# Nanobody designs against a Streptomyces immunity protein 35 domain-containing protein

Target sequence: MLSKEEALDFAAALLRRVYPEKTDSLVMVPEKCVEYAYGWAIAFDWKEHIETGDWLLSPITSVVIVPHDGGKAHFPPSVLPVDDYMHRRASGDWPPKE

Starting nanobody, numbered sequentially: QVQLAESGGGLVQAGGSLRLSCAASGRTDSISAMGWFRQAPGKERDFVAGIRVSDGSTYYADSVKGRFTITRDNYKNTLYLQMDSLKPEDTAVYYCKGHVVWGSHGFYYNVWGQGTLVTVSS

Backbone model:
């Protein structure tokens, strides 16, 4: 079971790798992180969005998934609400069949 | 998920008008805001206009205020951009963006259309 602090670290590492040009803008948002049975949904934002409130400066997605089971941090699929994705992963009902 | 499809671009003379459309499909009730952005060749994508779904508040870049009007048809889930008094500097690919709320905890993602070209000749 990962702590929130461990999950924040894994999520930040992924985000710096995926968005190297935005490393100085990255802000983790611990108060919005949510723990599920499958793992953590870790909230983040860009400094420019926080400072201005301008939604056009927001990140493409606001959340990274960090599994409890030792799986890699990743972005959730856009086809499902995050709650549904996390519950399916916890129950072993992933991936969906065509 | 949400898909966006733009239409209405084309060639127009300076001083003319165009209306762009962005049809939203999928889980459109999850859209919290929509907007138009544009990208000229070799430039970054710039904000043009936006609308918040909850209260209909509209926002415009200074360069288009008074010339462009953003509206949304809630029944058709279609975003419009009425562009009047067009100038050559308005030439760009115009993109529709949607801000989609994702789950019960306020998580979100942004979705983009494929773009529609507007060319304004002098």
């Amino acid at each position: 079971m990962l702590s929130k602090e461990e999950a924040l670290d894994f999520a930040a590492a992924l985000l710096r790798r995926v968005y190297p040009e935005k490393t100085d803008s990255l802000v983790m948002v611990p108060e919005k992180c949510v723990e599920y049975a499958y793992g953590w949904a870790i909230a983040f934002d860009w400094k420019e969005h926080i400072e201005t409130g301008d939604w056009l400066l927001s990140p493409i997605t606001s959340v990274v998934i960090v599994p409890h089971d030792g799986g890699k941090a990743h972005f959730p699929p856009s086809v499902l609400p995050v709650d549904d994705y996390m519950h399916r992963r916890a129950s072993g009902d992933w991936p969906p069949k065509e | 998920q949400v898909q966006l499809a733009e239409s209405g671009g084309g060639l127009v003379q300076a001083g003319g008008s165009l209306r762009l459309s962005c049809a939203a499909s999928g889980r459109t009730d999850s859209i919290s805001a929509m907007g138009w952005f544009r990208q000229a060749p070799g430039k970054e994508r710039d904000f043009v206009a936006g609308i918040r779904v909850s209260d209909g508040s509209t926002y415009y870049a200074d360069s288009v205020k008074g010339r462009f009007t953003i509206t949304r048809d809630n029944y058709k889930n279609t975003l419009y951009l009425q562009m009047d008094s067009l100038k050559p500097e308005d030439t760009a690919v115009y993109y529709c963006k949607g801000h989609v709320v994702w789950g019960s905890h306020g998580f979100y993602y942004n979705v983009w259309g494929q773009g529609t070209l507007v060319t304004v000749s002098s």

All structures and changes in binding described here are computational predictions, unconfirmed by experiment.

## Design 1: K97M, H105F, N110L

In the binder's CDR3, Lys97 lay against target Trp55, His105 met target Val34, and Asn110 hydrogen-bonded to target Ser58, Pro59 and Ile60. The design scored far below the starting nanobody, which remained the running best. No reliable complex emerged; leucine's inability to form side-chain hydrogen bonds may have contributed.

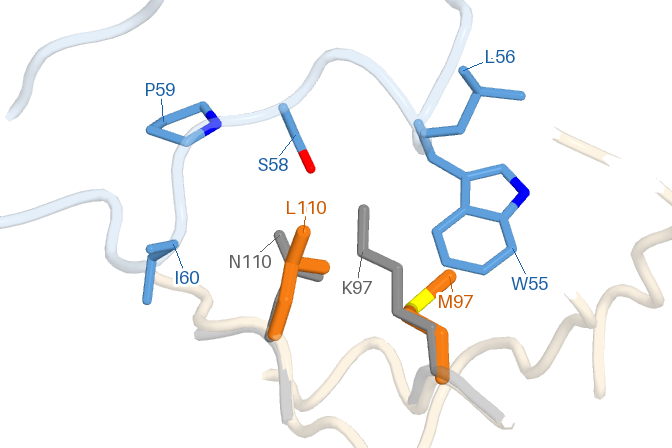
N110L and K97M laid onto the earlier pose near target Trp55 and Ser58, with old side chains gray, new ones orange and target residues blue. Dashes in these pictures mark polar contacts in a single prediction; only those that persist from model to model count as bonds in the text.

## Design 2: K97I, Y108S

Binder Lys97 touched target Trp55, while Tyr108 rested on target Ser58, Pro59 and Ser62, its backbone hydrogen-bonding to the last. This pair scored far below the running best. Its placement was uncertain, leaving neither mutation individually accountable.

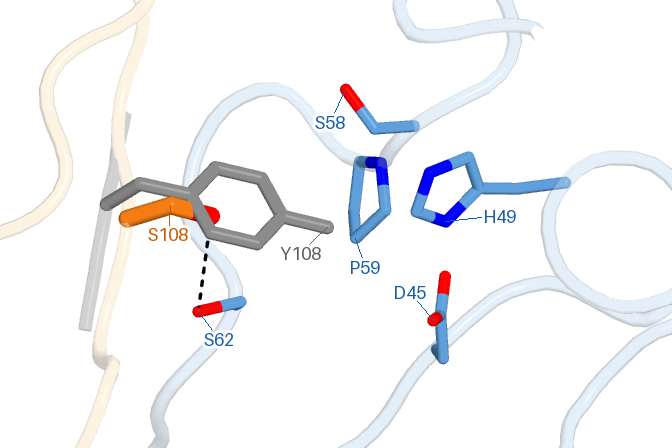
Y108S near target Ser58, Pro59 and Ser62.

## Design 3: R27K, G103S, S104Q

Arg27 in CDR1 hydrogen-bonded to the target's Val79 backbone. In CDR3, Gly103 grazed target Pro81 through Asp83, and Ser104 hydrogen-bonded to Asp83. The result scored far below the running best, with no dependable pose. Altered side-chain lengths may have disrupted those bonds.

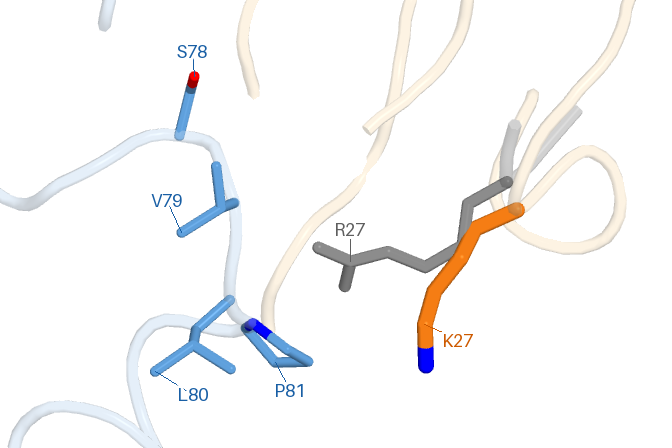
R27K beside target Val79 and Leu80.

## Design 4: W102F, Y108G, Y109L

Binder Trp102 spanned target Thr61, Val63 and much of the Pro76–Val82 stretch. Its neighbors Tyr108 and Tyr109 met target Ser62 and Thr61, among others. Scoring far below the running best, the design had no convincing placement. Shrinking three aromatics together plausibly removed too much surface.

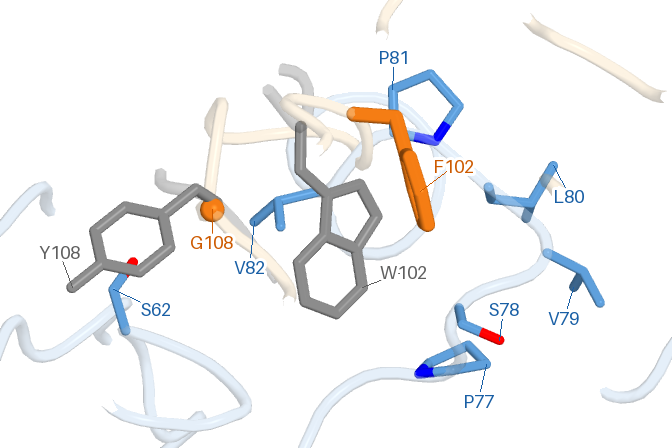
W102F and Y108G laid onto the earlier pose near target Ser62 and Pro81.

## Design 5: H99F, Y108S, N110H

In CDR3, His99 touched target Trp55, Tyr108 covered target Ser58, Pro59 and Ser62, and Asn110 hydrogen-bonded along the same target loop. The design scored above the running best, and all three mutations were carried forward.

Binder Phe99 reached target Ser58 as well as Trp55. Ser108 kept the backbone bonds and traded ring contacts for a side-chain hydrogen bond to target Ser62. His110 preserved asparagine's bonds while its ring settled against target Pro59 and Ile60. A closer fit to this loop probably outweighed losing Arg27's bond to target Val79 and Trp102's contacts with target Pro76 and Pro77. Y108S was evidently tolerable, casting suspicion on K97I in design 2.

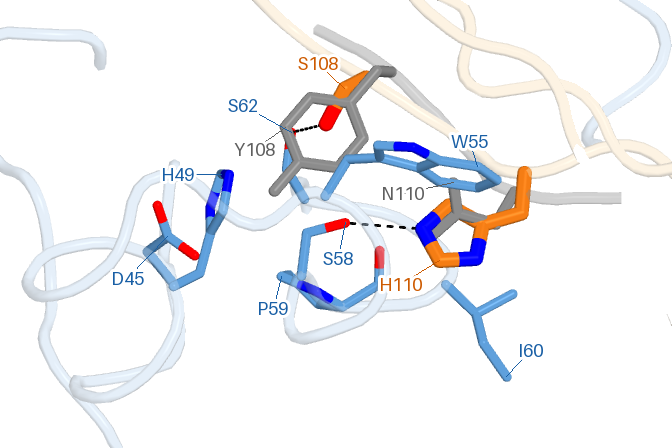
Y108S and N110H near target Ser58, Pro59, Ile60 and Ser62.

## Design 6: S108G, Y109K

Binder Ser108 hydrogen-bonded to target Ser62, and Tyr109 leaned on target Thr61. These mutations scored far below the running best and left the pose unresolved. Glycine may have loosened CDR3, while lysine offered no flat ring to cover the threonine.

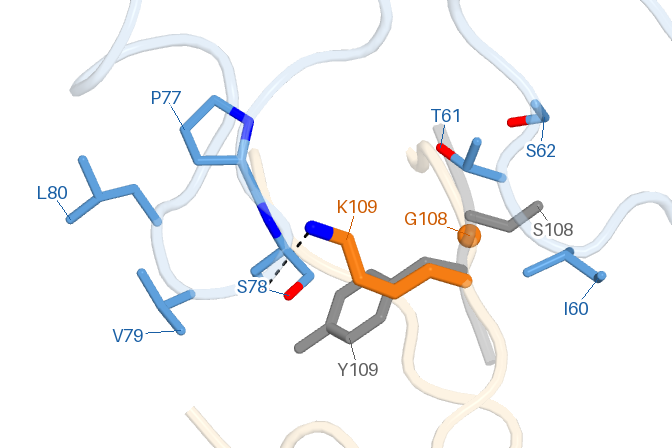
Y109K and S108G near target Thr61 and Ser62.

## Design 7: R52I, W102M

Arg52 in CDR2 only brushed target Gly53, and CDR3's Trp102 now lay against target Leu80 and Pro81. This design scored above the running best and replaced it. Binder Ile52 skimmed target Trp55, while Met102 retained only target Pro81. These sparse contacts did not explain the gain.

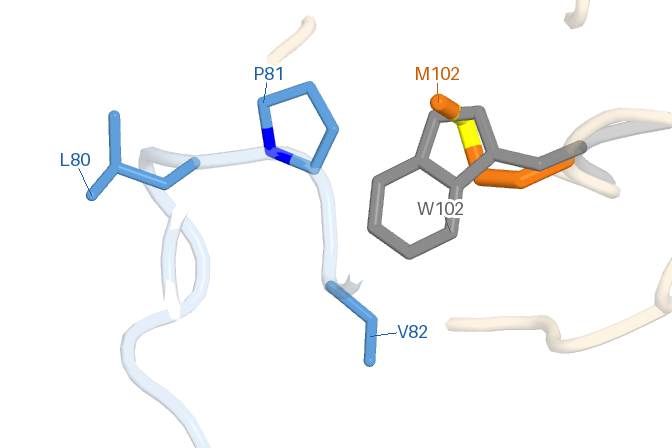
W102M beside target Leu80, Pro81 and Val82.

## Design 8: Y109F, H110N

Binder Tyr109 touched target Thr61, while His110 both hydrogen-bonded to the target's Ser58–Ile60 segment and lay against it. The pair scored far below the running best. Binder Phe109 added target Val63, and Asn110 kept the hydrogen bonds but lost the ring's contacts with target Pro59 and Ile60. That lost surface was a plausible cause, though removing tyrosine's hydroxyl could also have mattered.

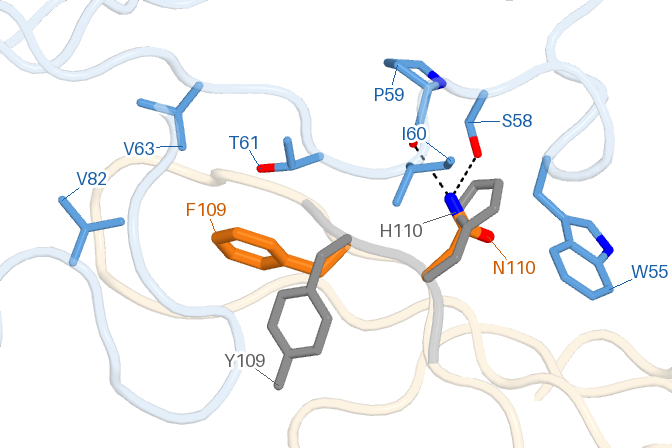
H110N and Y109F near target Pro59, Ile60, Thr61 and Val63.

## Design 9: G35A, M102Y, F107W

Gly35 in CDR1 scarcely reached target Trp55. In CDR3, Met102 met target Pro81, and Phe107 sat on target Ala41, Ala43, Val63 and Val82. The combination scored above the running best and was carried forward.

Binder Ala35 put a methyl against target Trp55, and Tyr102 met target Val82. Trp107 gave up target Ala43 but added Val34, Tyr36 and a hydrogen bond to the Lys32 backbone, although binder Phe99 lost target Ser58. Indole likely suited this hydrophobic strand surface by combining breadth with a hydrogen-bond donor, but no mutation was tested alone.

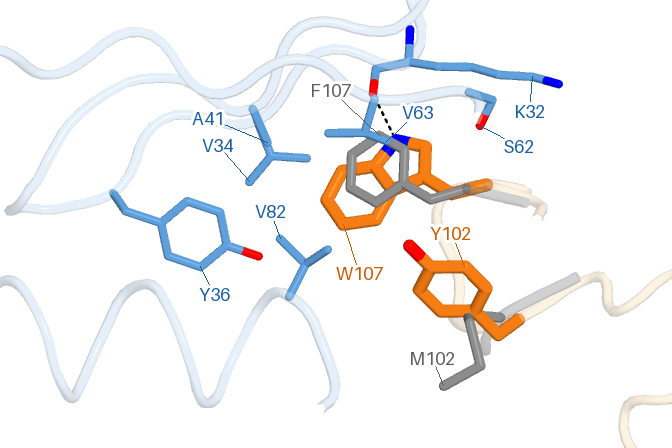
F107W and M102Y near target Lys32, Val34, Tyr36 and Val82.

## Design 10: A35Q, Y59H, Y102F

Binder Ala35 touched target Trp55, CDR2's Tyr59 hydrogen-bonded to that same residue, and Tyr102 met target Val82. The design scored far below the running best, without a trustworthy pose. Glutamine may have crowded the tryptophan, and the shorter histidine may have missed the bond.

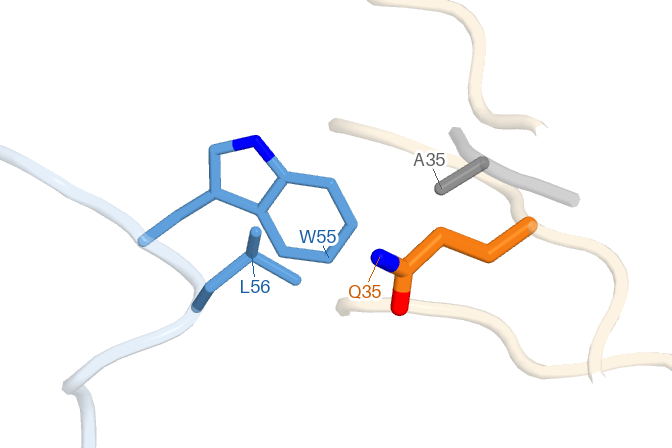
A35Q beside target Trp55 and Leu56.

## Design 11: F99I, G106A, S108D

Within CDR3, Phe99 rested on target Trp55, Gly106 grazed target Lys32, and Ser108 made backbone bonds to target Ser62. Together the mutations scored far below the running best, and docking was uncertain. Losing an aromatic partner for Trp55 or burying aspartate's charge could have been responsible.

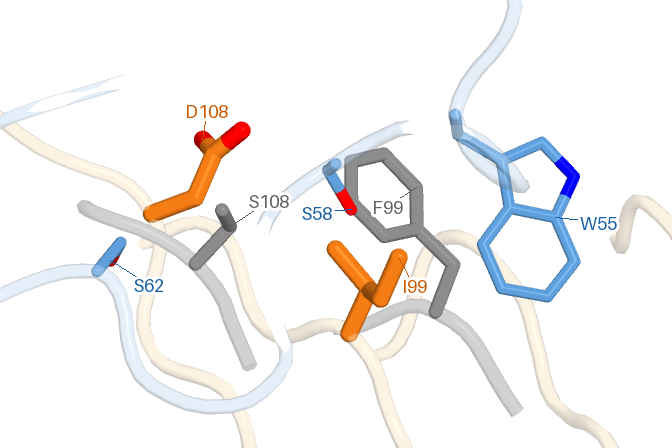
S108D and F99I near target Trp55, Ser58 and Ser62.

## Design 12: F99A, G106N

Binder Phe99 contacted target Trp55, and Gly106 sat at the fringe near target Lys32. This variant scored far below the running best. Both replacements kept those partners; binder His110 exchanged target Pro59 for Trp55, and Tyr102 gained target Pro81. Alanine probably covered the tryptophan too thinly, though losing glycine might also have strained CDR3.

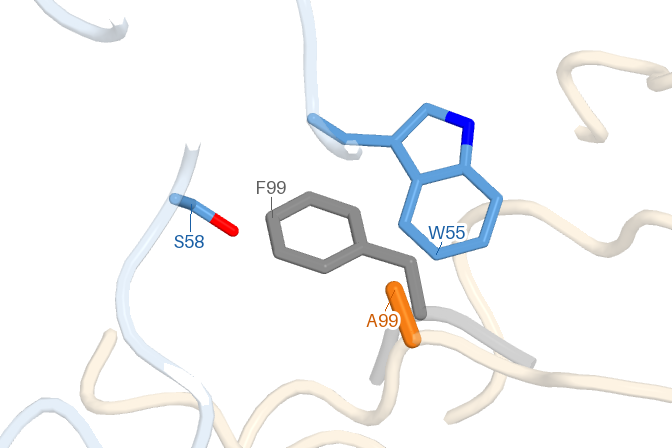
F99A beside target Trp55 and Ser58.

## Design 13: Y102D, H105A, G106S

Binder Tyr102 and His105 covered target Val82 and Val34, respectively, with Gly106 just reaching target Lys32. The design scored far below the running best and could not be placed reliably. Aspartate and alanine were presumably poor substitutes for rings over these valines.

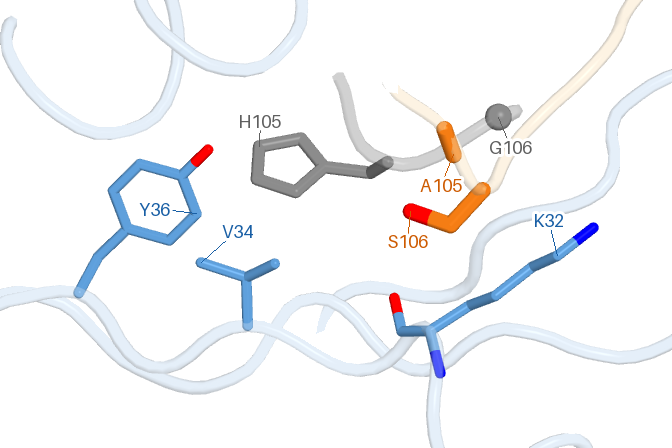
H105A and G106S laid onto the earlier pose near target Lys32, Val34 and Tyr36.

## Design 14: Y102W, S108T, Y109D

In the binder, Tyr102 met target Val82, Ser108 bonded to target Ser62, and Tyr109 covered target Thr61. These changes scored far below the running best, yielding no credible complex. Tryptophan had occupied position 102 in earlier designs, so the branched threonine or charged aspartate seemed likelier causes.

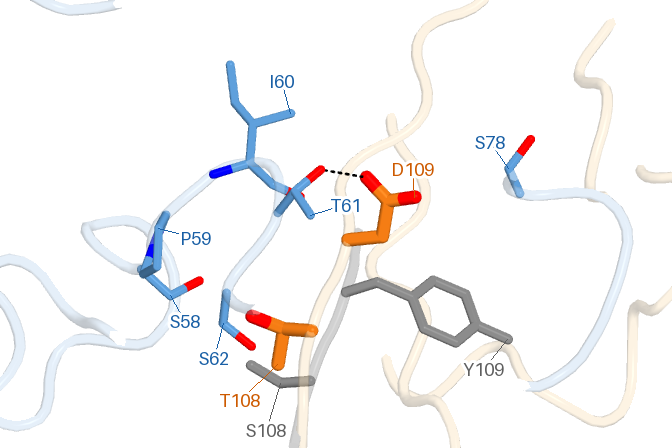
S108T and Y109D near target Thr61 and Ser62.

## Design 15: A35G, Y109T, H110N

Binder Ala35 touched target Trp55, Tyr109 met target Thr61, and His110 lay along target Pro59 and Ile60, also bonding to the Trp55 backbone. The design scored far below the running best.

Binder Thr109 gained a hydrogen bond to the target's Ile60 backbone, and Phe99 regained target Ser58. However, Gly35 hardly reached target Trp55, Asn110 lacked histidine's ring contacts and Trp55 bond, and framework Gln1 lost contacts with target Val79 and Leu80. As in design 8, hydrogen bonds apparently could not replace close-fitting surface.

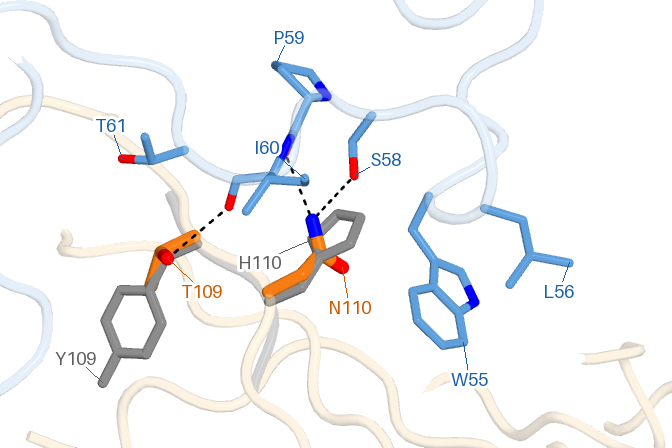
H110N and Y109T near target Trp55, Pro59, Ile60 and Thr61.

## Design 16: G98E, F99R, W107L

CDR3's Gly98 brushed target Trp55, Phe99 lay against it, and Trp107 spread across the target's strands. The trio scored far below the running best, with its pose in doubt. Charges beside Trp55 may have been costly, and leucine lacked indole's breadth and donor.

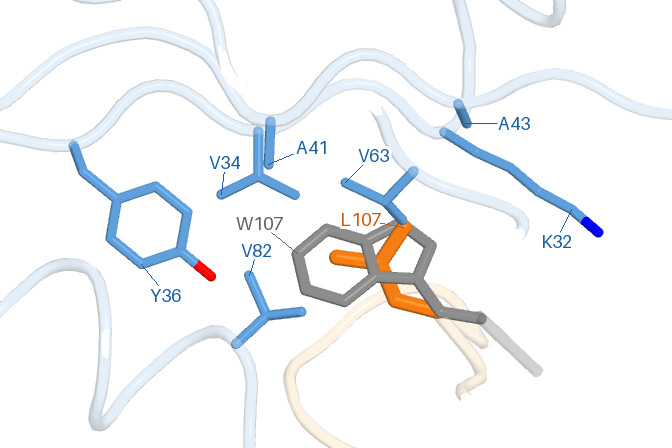
W107L near target Val34, Tyr36, Ala41 and Val63.

## Design 17: R27Y, F99W, S108R

Binder Arg27 by now only skimmed target Pro81, while Phe99 met target Trp55 and Ser108 bonded to target Ser62. This design scored far below the running best. No reliable structure showed why, though bulkier residues at 99 and 108 may have crowded the interface.

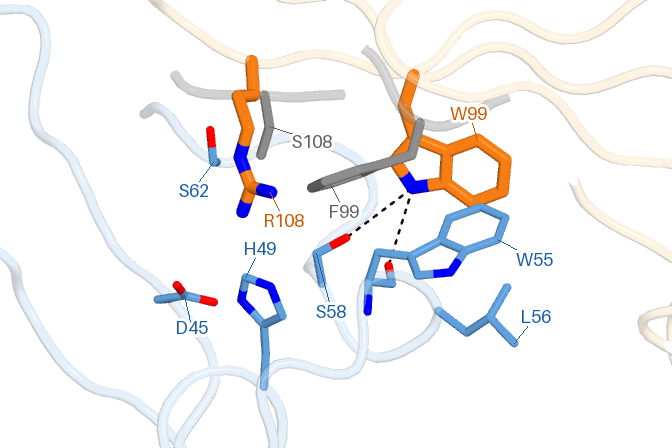
S108R and F99W near target Trp55, Ser58 and Ser62.

## What the predictions favor

Design 9 was the overall best, scoring far above the start with a confidently predicted interface. It carried G35A, R52I, H99F, W102Y, F107W, Y108S and N110H.

Final sequence: QVQLAESGGGLVQAGGSLRLSCAASGRTDSISAMAWFRQAPGKERDFVAGIIVSDGSTYYADSVKGRFTITRDNYKNTLYLQMDSLKPEDTAVYYCKGFVVYGSHGWSYHVWGQGTLVTVSS

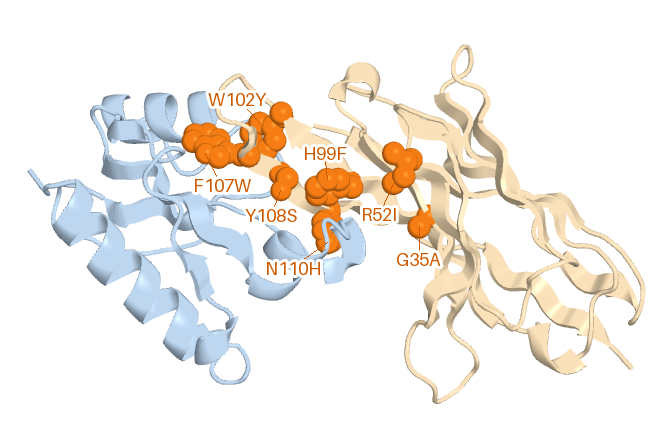
The final complex, with the target pale blue, the binder pale orange and side chains that differ from the start as orange spheres.

The predictions favor enclosing target Trp55 with binder Ala35, Lys97 and Phe99, plus a hydrogen bond from Tyr59, while framework Phe37 and Phe47 cover target Leu56. The target's Ser58–Ser62 loop suits a ring that also hydrogen-bonds at binder position 110, serine with its backbone pairing at 108, and tyrosine at 109. The hydrophobic patch of target Val34, Tyr36, Ala41, Val63 and Val82 suits binder Trp107, flanked by His105 and Tyr102.

The predictions disfavor new charges at these contacts, shrinking the rings at binder positions 99, 107, 109 and 110, and replacing Gly106. Because every design combined mutations, these preferences remain inferences about individual positions.